Substitutions in a three-helix minibinder against a TetR-family transcriptional regulator

Trp163 is the most distinctive residue of the site studied here, a broad aromatic side chain on a helix of the target, with a second tryptophan, Trp159, close by on the same helix. The target is a TetR-family transcriptional regulator from Bacilli, a member of a large family of DNA-binding proteins that commonly act as repressors. Around the tryptophans lie Thr152, Gly155, Ser156 and Arg162, the loop residues Lys165, Gly168, Lys169 and Tyr170, and a further helical stretch that includes Glu174, Ile175, Gln178, Met179 and Leu182. All structures and effects described here were computed by a prediction model, not measured, and real binding may differ.

Target sequence: MAGNKYEEIAAAAIQLFEQKGYHATSVQDIADAVGLQKGSLYHYIASKEELLLKITHQAINGFVRRLEEIIDTNLPVEERFRQGIRTHMQYITQYLSMSTVLLREAFSLGEPHNEVIRDLTDRYLNLWTQIINEGVAAGVFSVKDSRIAALTILGSCNWVYRWFKEEGKYTAEEIADQMANLFLDGLKKGRT

The binder was a 63-residue minibinder that met this surface mainly through its second and third helices. In the starting model, helix 2 placed Phe21, Met25, Met28 and Tyr32 along the target, while helix 3 contributed Asp51, Phe53, Thr54, Ser58, Leu61 and Asn62. Phe16 on helix 1 covered Lys169 and Tyr170. Each design below altered the best design found up to that point, called the parent.

Starting binder sequence: SKERMEYFYDLAEEAFESGNFNATMKTMVYGYVSLQADILSGDEDAEEILDEFTDRMSDLLNS

The first design carried glutamic acid in place of Asn62, near the end of helix 3. Asn62 made a side-chain hydrogen bond to the backbone of the target's Trp163 and lay against Lys165. The substitution was predicted to bind worse, and the parent was kept. Glu62 still lay against Lys165, but the hydrogen bond to Trp163 was gone. Its negative charge next to a lysine apparently did not make up for that loss.

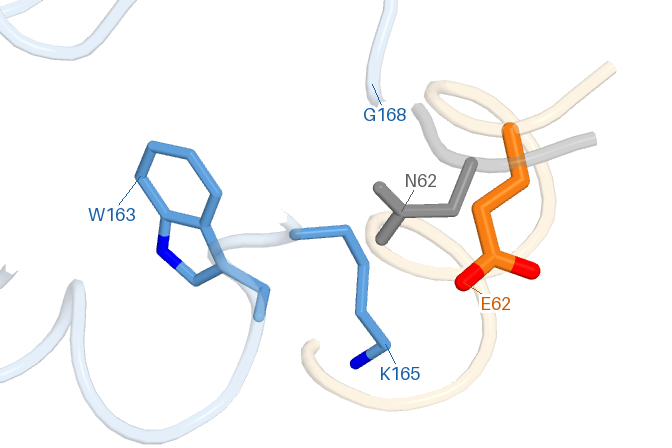
Close-up of glutamic acid in place of Asn62 (new side chain orange, old one gray) with target residues Trp163, Lys165 and Gly168 in blue. These views use one predicted model apiece and draw its polar contacts as dashes; a bond that most other predictions lack is treated as absent in the text.

The next design had lysine in place of Ser58, one turn earlier on helix 3, where the small serine rested on the target's Trp163. This design was predicted to bind better and became the parent. Lys58 also lay against Trp163, and the backbone of the neighboring Leu61 gained a hydrogen bond with the backbone of Lys169. A likely reason is size: the long hydrocarbon part of lysine can cover more of the tryptophan than serine can.

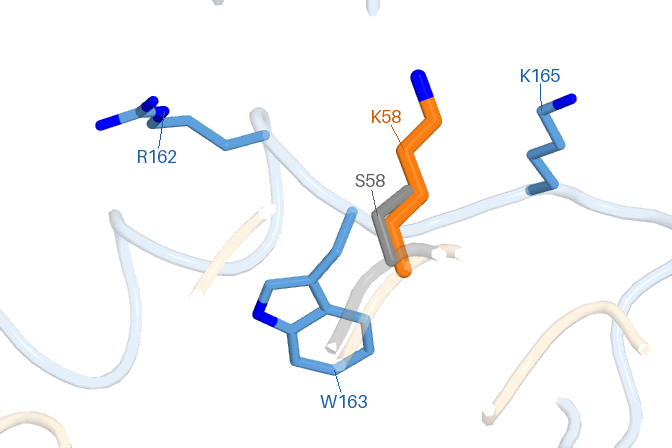
Close-up of lysine in place of Ser58, with target residues Arg162, Trp163 and Lys165.

Position 62 was then revisited with methionine in place of Asn62, which still held its hydrogen bond to the Trp163 backbone and its contact with Lys165. The calculation disfavored the substitution, and the parent stood. Met62 touched Lys165 and also reached Glu167, but methionine has no side-chain group able to form the lost hydrogen bond. Extra nonpolar contact beside charged residues seems a poor exchange for it.

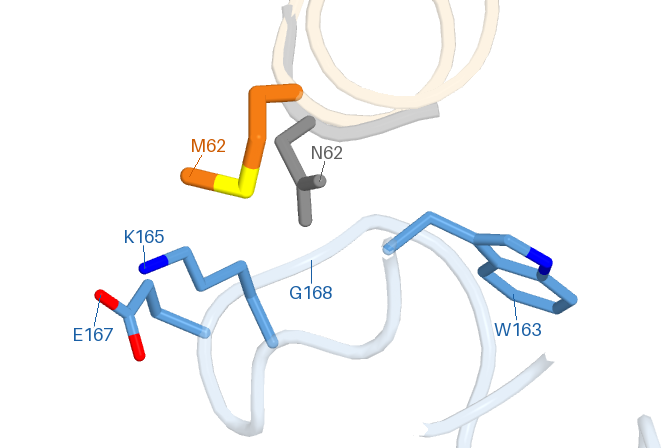
Close-up of methionine in place of Asn62, with target residues Trp163, Lys165, Glu167 and Gly168.

Two substitutions followed together: arginine in place of Asn22 on helix 2, and isoleucine in place of Leu61 on helix 3. Asn22 only grazed the target's Gln178, whereas Leu61 lay on Trp163 and Tyr170 and shared the backbone hydrogen bond with Lys169. The pair was favored by the calculation and was carried forward as the new parent. Arg22 formed a salt bridge with Asp185. Ile61 kept its contacts with Trp163 and Tyr170, although the backbone hydrogen bond was no longer seen. The opposite charges at Arg22 and Asp185 offer one plausible reason for the gain, but the two changes were not separated here.

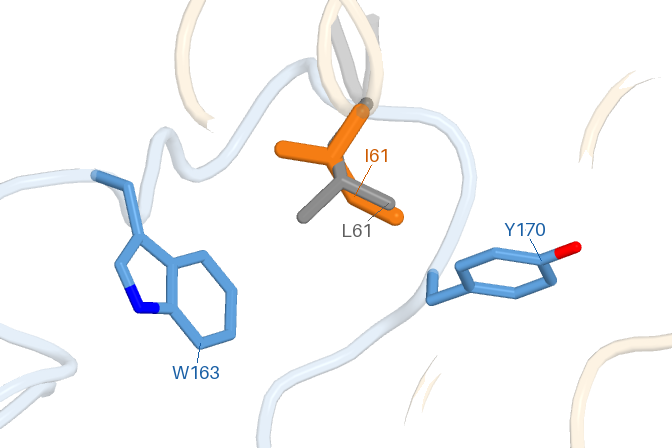
Close-up of isoleucine in place of Leu61, with target residues Trp163 and Tyr170.

The next design put lysine in place of Arg22 and glutamic acid in place of Met28. Arg22 held the salt bridge with Asp185, and Met28, in the middle of helix 2, was pressed against both Trp159 and Trp163. The pair was predicted to bind far worse, and the parent was retained. The model could not place this binder on the target with confidence, so no new contacts can be described. A charged carboxylate facing two tryptophans is a likely problem, though the design does not show how much each substitution contributed.

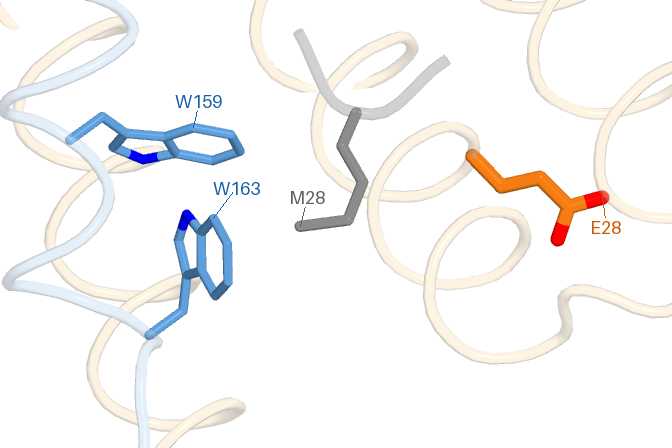
Close-up of glutamic acid in place of Met28, laid onto the earlier design's pose, with target residues Trp159 and Trp163.

Alanine in place of Arg22 tested the same helix 2 position alone, removing the side chain that formed the salt bridge with Asp185. The calculation showed essentially no change, and the parent was kept. Ala22 only brushed Gln178. The salt bridge therefore seems to add little to the predicted binding, perhaps because charged groups at an exposed edge are also well served by water.

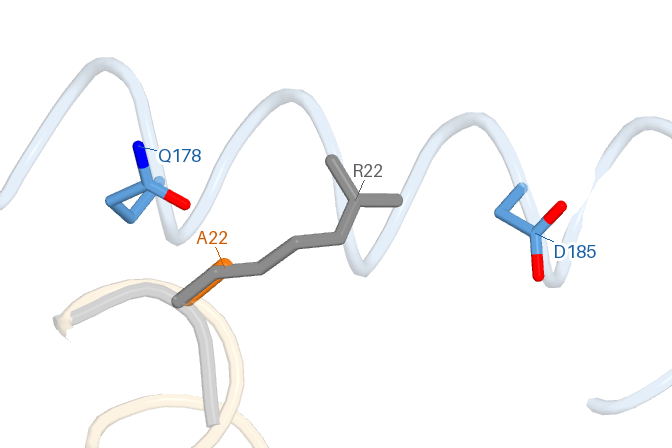
Close-up of alanine in place of Arg22, with target residues Gln178 and Asp185.

Three substitutions were then combined: asparagine in place of Tyr32, glutamic acid in place of Val33, and isoleucine in place of Asn62. Tyr32, toward the end of helix 2, made a side-chain hydrogen bond to the backbone of Gly155 and covered Ser156 and Trp159; its neighbor Val33 touched Thr152; Asn62 held its place at Trp163 and Lys165. This design was strongly disfavored, leaving the parent unchanged. The binder had no reliable placement in the model. Losing the tyrosine's aromatic ring beside Trp159 may have contributed, but the three effects cannot be told apart.

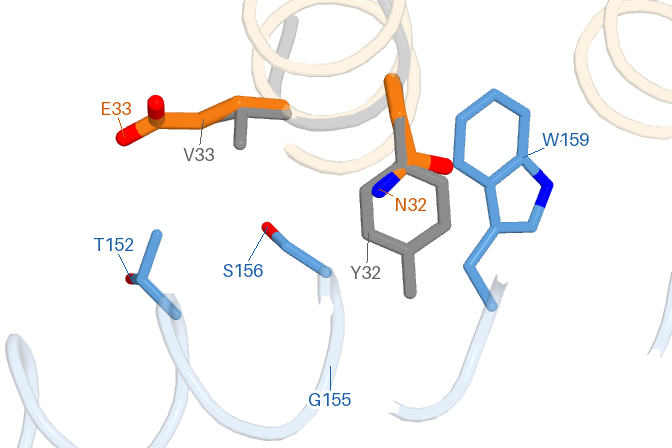
Close-up of asparagine in place of Tyr32 and glutamic acid in place of Val33, laid onto the earlier design's pose, with target residues Thr152, Gly155, Ser156 and Trp159.

Asparagine in place of Lys58 returned to the helix 3 position that lies on Trp163. It was predicted to bind worse than the parent, which was not replaced. Asn58 still touched Trp163 and gained a side-chain hydrogen bond to the backbone of Arg162, while Ile61 lost its contact with Tyr170. The shorter side chain probably covers less of the tryptophan, and the new hydrogen bond did not compensate.

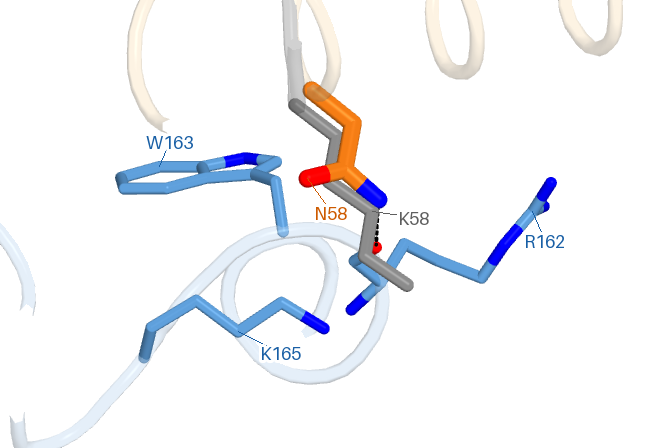
Close-up of asparagine in place of Lys58, with target residues Arg162, Trp163 and Lys165.

Another triple design had isoleucine in place of Met28, glutamine in place of Val33, and serine in place of Asn62. In the parent these residues met, respectively, Trp159 and Trp163; Thr152; and the Trp163 backbone together with Lys165. The combination was predicted to bind far worse, so the parent remained. Again the model gave no trustworthy arrangement at the interface. Isoleucine is nonpolar like methionine, so polarity at position 28 cannot be the explanation; the polar glutamine or the shorter serine may matter, but the design leaves this open.

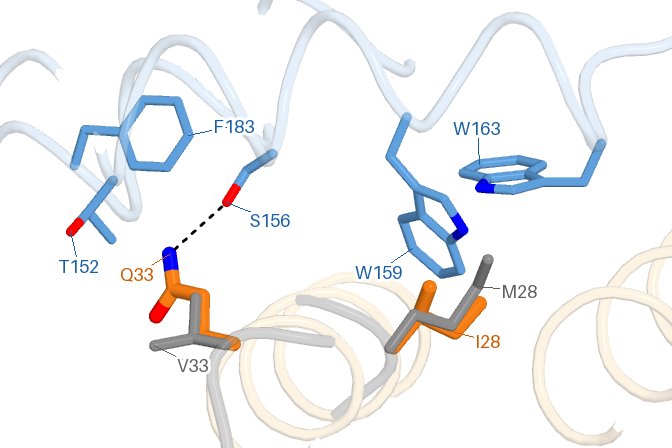
Close-up of glutamine in place of Val33 and isoleucine in place of Met28, with target residues Thr152, Ser156, Trp159, Trp163 and Phe183.

Aspartic acid was next placed at two helix 3 positions, in place of Lys58 and in place of Asn62. Lys58 covered Trp163, and Asn62 bonded to that residue's backbone and lay against Lys165. The calculation disfavored the pair by a wide margin, and the parent stayed in place. No dependable pose was obtained. Short, charged aspartates are poorly suited to covering a tryptophan, which may explain part of the loss.

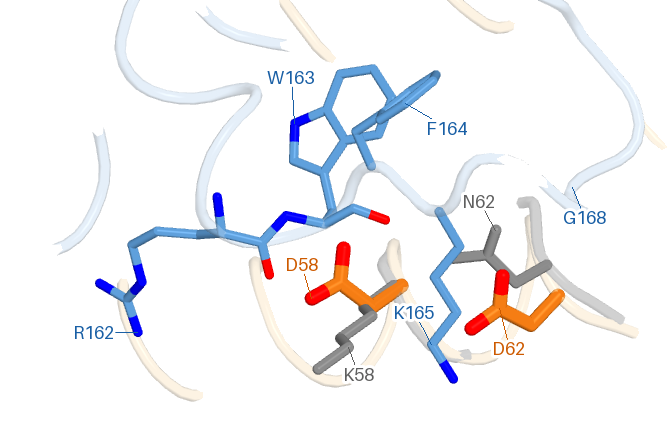
Close-up of aspartic acid in place of Asn62 and of Lys58, laid onto the earlier design's pose, with target residues Arg162, Trp163, Phe164, Lys165 and Gly168.

Glutamic acid in place of Met28 appeared again, this time with tyrosine in place of Asp51. Met28 lay between helix 2 and the two tryptophans, and Asp51, at the start of the helix 3 contact surface, formed a salt bridge with Arg162. The design was predicted to bind far worse and was not adopted. Its placement was too uncertain to yield contacts. Tyrosine carries no negative charge to pair with Arg162, and glutamic acid is poorly matched to the tryptophans; either or both could account for the result.

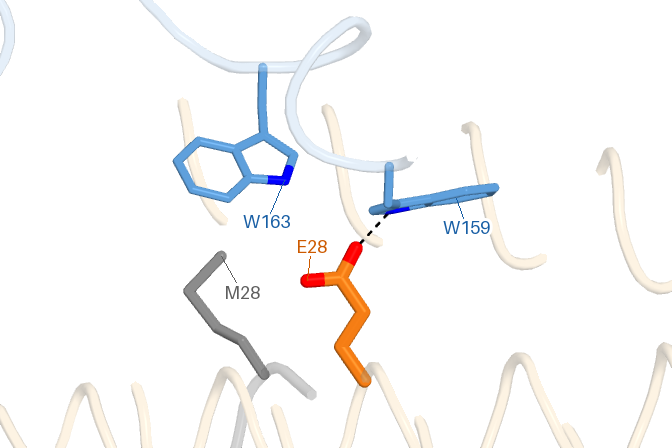
Close-up of glutamic acid in place of Met28, with target residues Trp159 and Trp163.

Phenylalanine in place of Tyr32 was paired with tyrosine in place of Met57. Tyr32 bonded to the Gly155 backbone and lay on Gly155, Ser156 and Trp159, while Met57, on helix 3, also rested on Trp159. The pair was predicted to bind worse, and the parent was kept. Phe32 preserved the surface contacts but, lacking the hydroxyl group, not the hydrogen bond. Tyr57 still met Trp159, whereas nearby Phe53 no longer did. The missing hydroxyl is a likely contributor, though the change at position 57 may also have played a part.

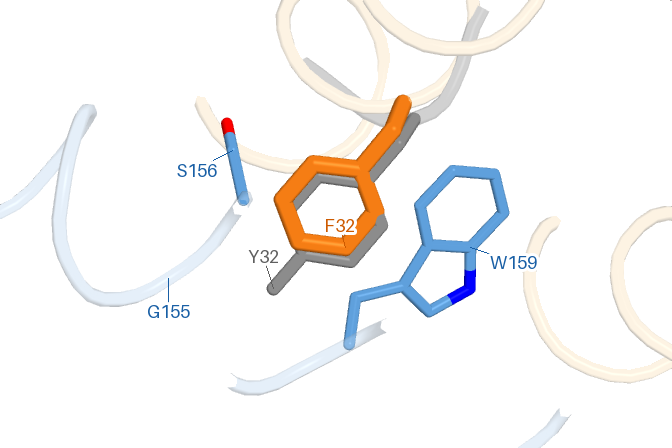
Close-up of phenylalanine in place of Tyr32, with target residues Gly155, Ser156 and Trp159.

The following design combined leucine in place of Phe21, alanine in place of Arg22, and phenylalanine in place of Leu50. Phe21, early in helix 2, covered Tyr170, Glu174, Ile175 and Gln178; Arg22 held the salt bridge with Asp185; Leu50, near the start of helix 3, had no steady contact with the target. The combination was favored by the calculation and became the parent. Leu21 kept Tyr170, Glu174 and Gln178, Ala22 barely reached Gln178, and Phe50 now lay on Trp159. Elsewhere, Tyr30 lost Leu182, Val33 lost Thr152, and Ile61 lost Tyr170. The new aromatic contact at Trp159 is a plausible source of the gain, but Phe50 was not tested without Leu21.

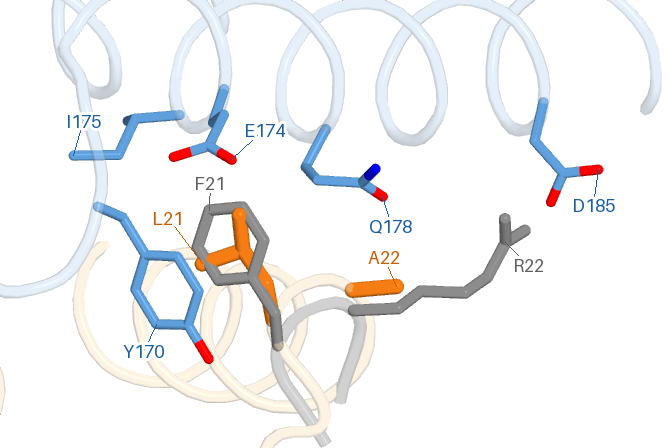
Close-up of leucine in place of Phe21 and alanine in place of Arg22, with target residues Tyr170, Glu174, Ile175, Gln178 and Asp185.

Serine in place of Lys26 and asparagine in place of Thr54 came next. Lys26, on helix 2, lay along Leu182, while Thr54, on helix 3, hydrogen-bonded to Trp159 and touched Arg162. The pair was predicted to bind far worse, and the parent was unchanged. The interface could not be modelled with confidence. Serine is too short to cover Leu182 as lysine does, and asparagine differs from threonine in shape, but the contacts do not show which change mattered.

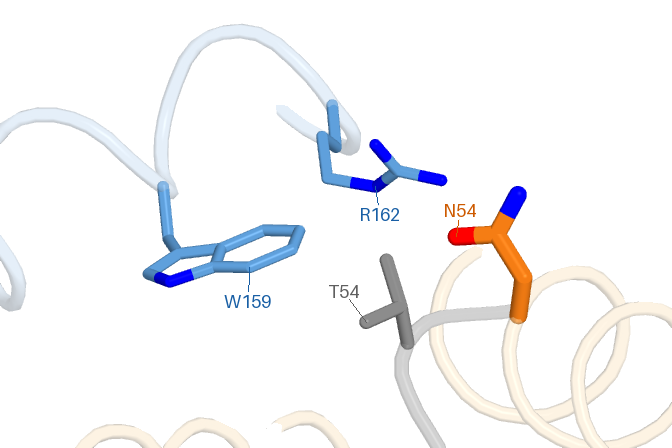
Close-up of asparagine in place of Thr54, with target residues Trp159 and Arg162.

Alanine in place of Thr54 was then combined with glutamine in place of Asn20, a loop residue that only skimmed Tyr170. Thr54 still had its hydrogen bond to Trp159 and its contact with Arg162. This design was strongly disfavored, and the parent was retained. Ala54 stayed against Trp159 and Arg162 but could not form the hydrogen bond, and Gln20 was as peripheral as Asn20. Val29 gained a contact with Ser156, and Asp55 a salt bridge with Arg162. The lost hydrogen bond is a candidate cause, yet the remaining contacts do not fully explain so large a drop.

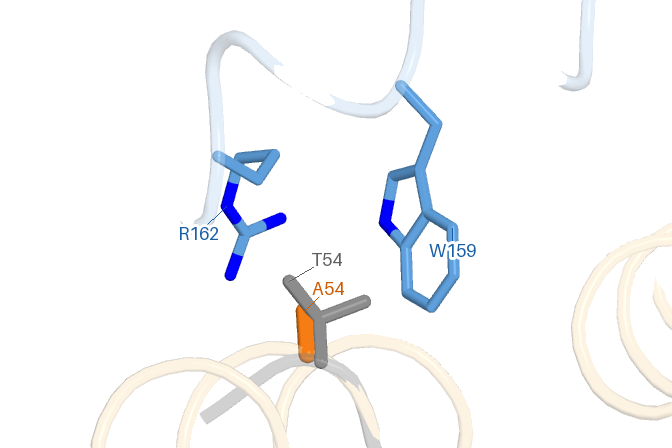
Close-up of alanine in place of Thr54, with target residues Trp159 and Arg162.

The last design had arginine in place of Leu21, phenylalanine in place of Tyr32, and histidine in place of Phe50. Leu21 lay on Tyr170, Glu174 and Gln178, Tyr32 bonded to the Gly155 backbone, and Phe50 covered Trp159. The calculation placed this design far below the parent, which was kept. No convincing pose emerged. Each substitution made a nonpolar contact more polar or removed a hydroxyl, so the loss may be shared among them.

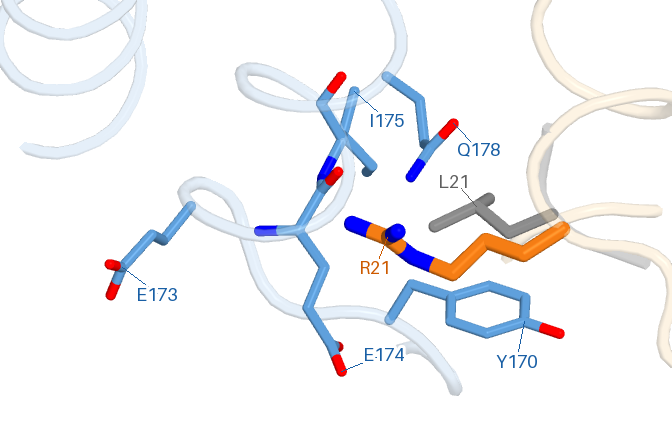
Close-up of arginine in place of Leu21, laid onto the earlier design's pose, with target residues Tyr170, Glu173, Glu174, Ile175 and Gln178.

The best design was therefore the one that brought in Leu21, Ala22 and Phe50, on top of the earlier Lys58 and Ile61. It was predicted to bind far better than the starting binder, with a confidently modelled interface.

Final binder sequence: SKERMEYFYDLAEEAFESGNLAATMKTMVYGYVSLQADILSGDEDAEEIFDEFTDRMKDLINS

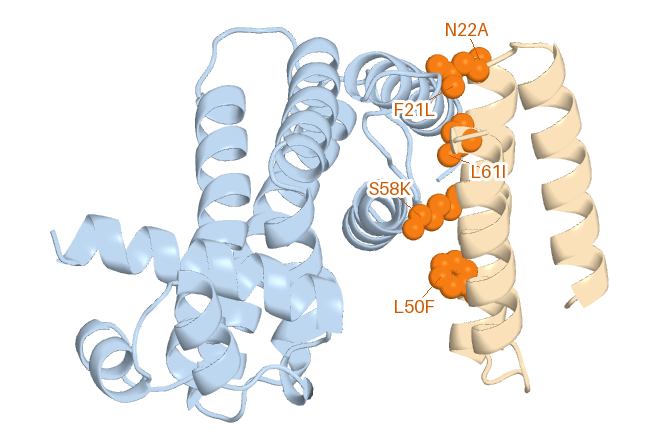
The whole final complex, with the target in pale blue, the binder in pale orange, and the side chains that differ from the start shown as orange spheres.

Taken together, the predictions favor a binder that covers Trp159 and Trp163 from two helices and adds a few well-placed polar contacts. On helix 2, position 28 appears to want methionine: the designs with glutamic acid or isoleucine there all fell sharply, though always alongside other changes. Position 21 accepted phenylalanine or leucine, which suits a nonpolar side chain near Tyr170. Tyrosine is favored at position 32, where its ring meets Trp159 and its hydroxyl reaches the Gly155 backbone, although every replacement was tested in combination. Position 22 looks tolerant, since alanine matched arginine when tested alone.

On helix 3, the clearest lessons are at positions 58 and 62. A long lysine at 58 outperformed serine and asparagine in single substitutions. Asparagine at 62 outperformed glutamic acid and methionine in the same kind of test, consistent with a need for its hydrogen bond to the Trp163 backbone. Phenylalanine at 50, aspartic acid at 51 facing Arg162, and threonine at 54 beside Trp159 are also favored, with less certainty because their alternatives were never isolated. What to avoid, on this evidence, is acidic groups facing the tryptophans, short side chains at position 58, and any exchange of Asn62 for bulk or charge alone.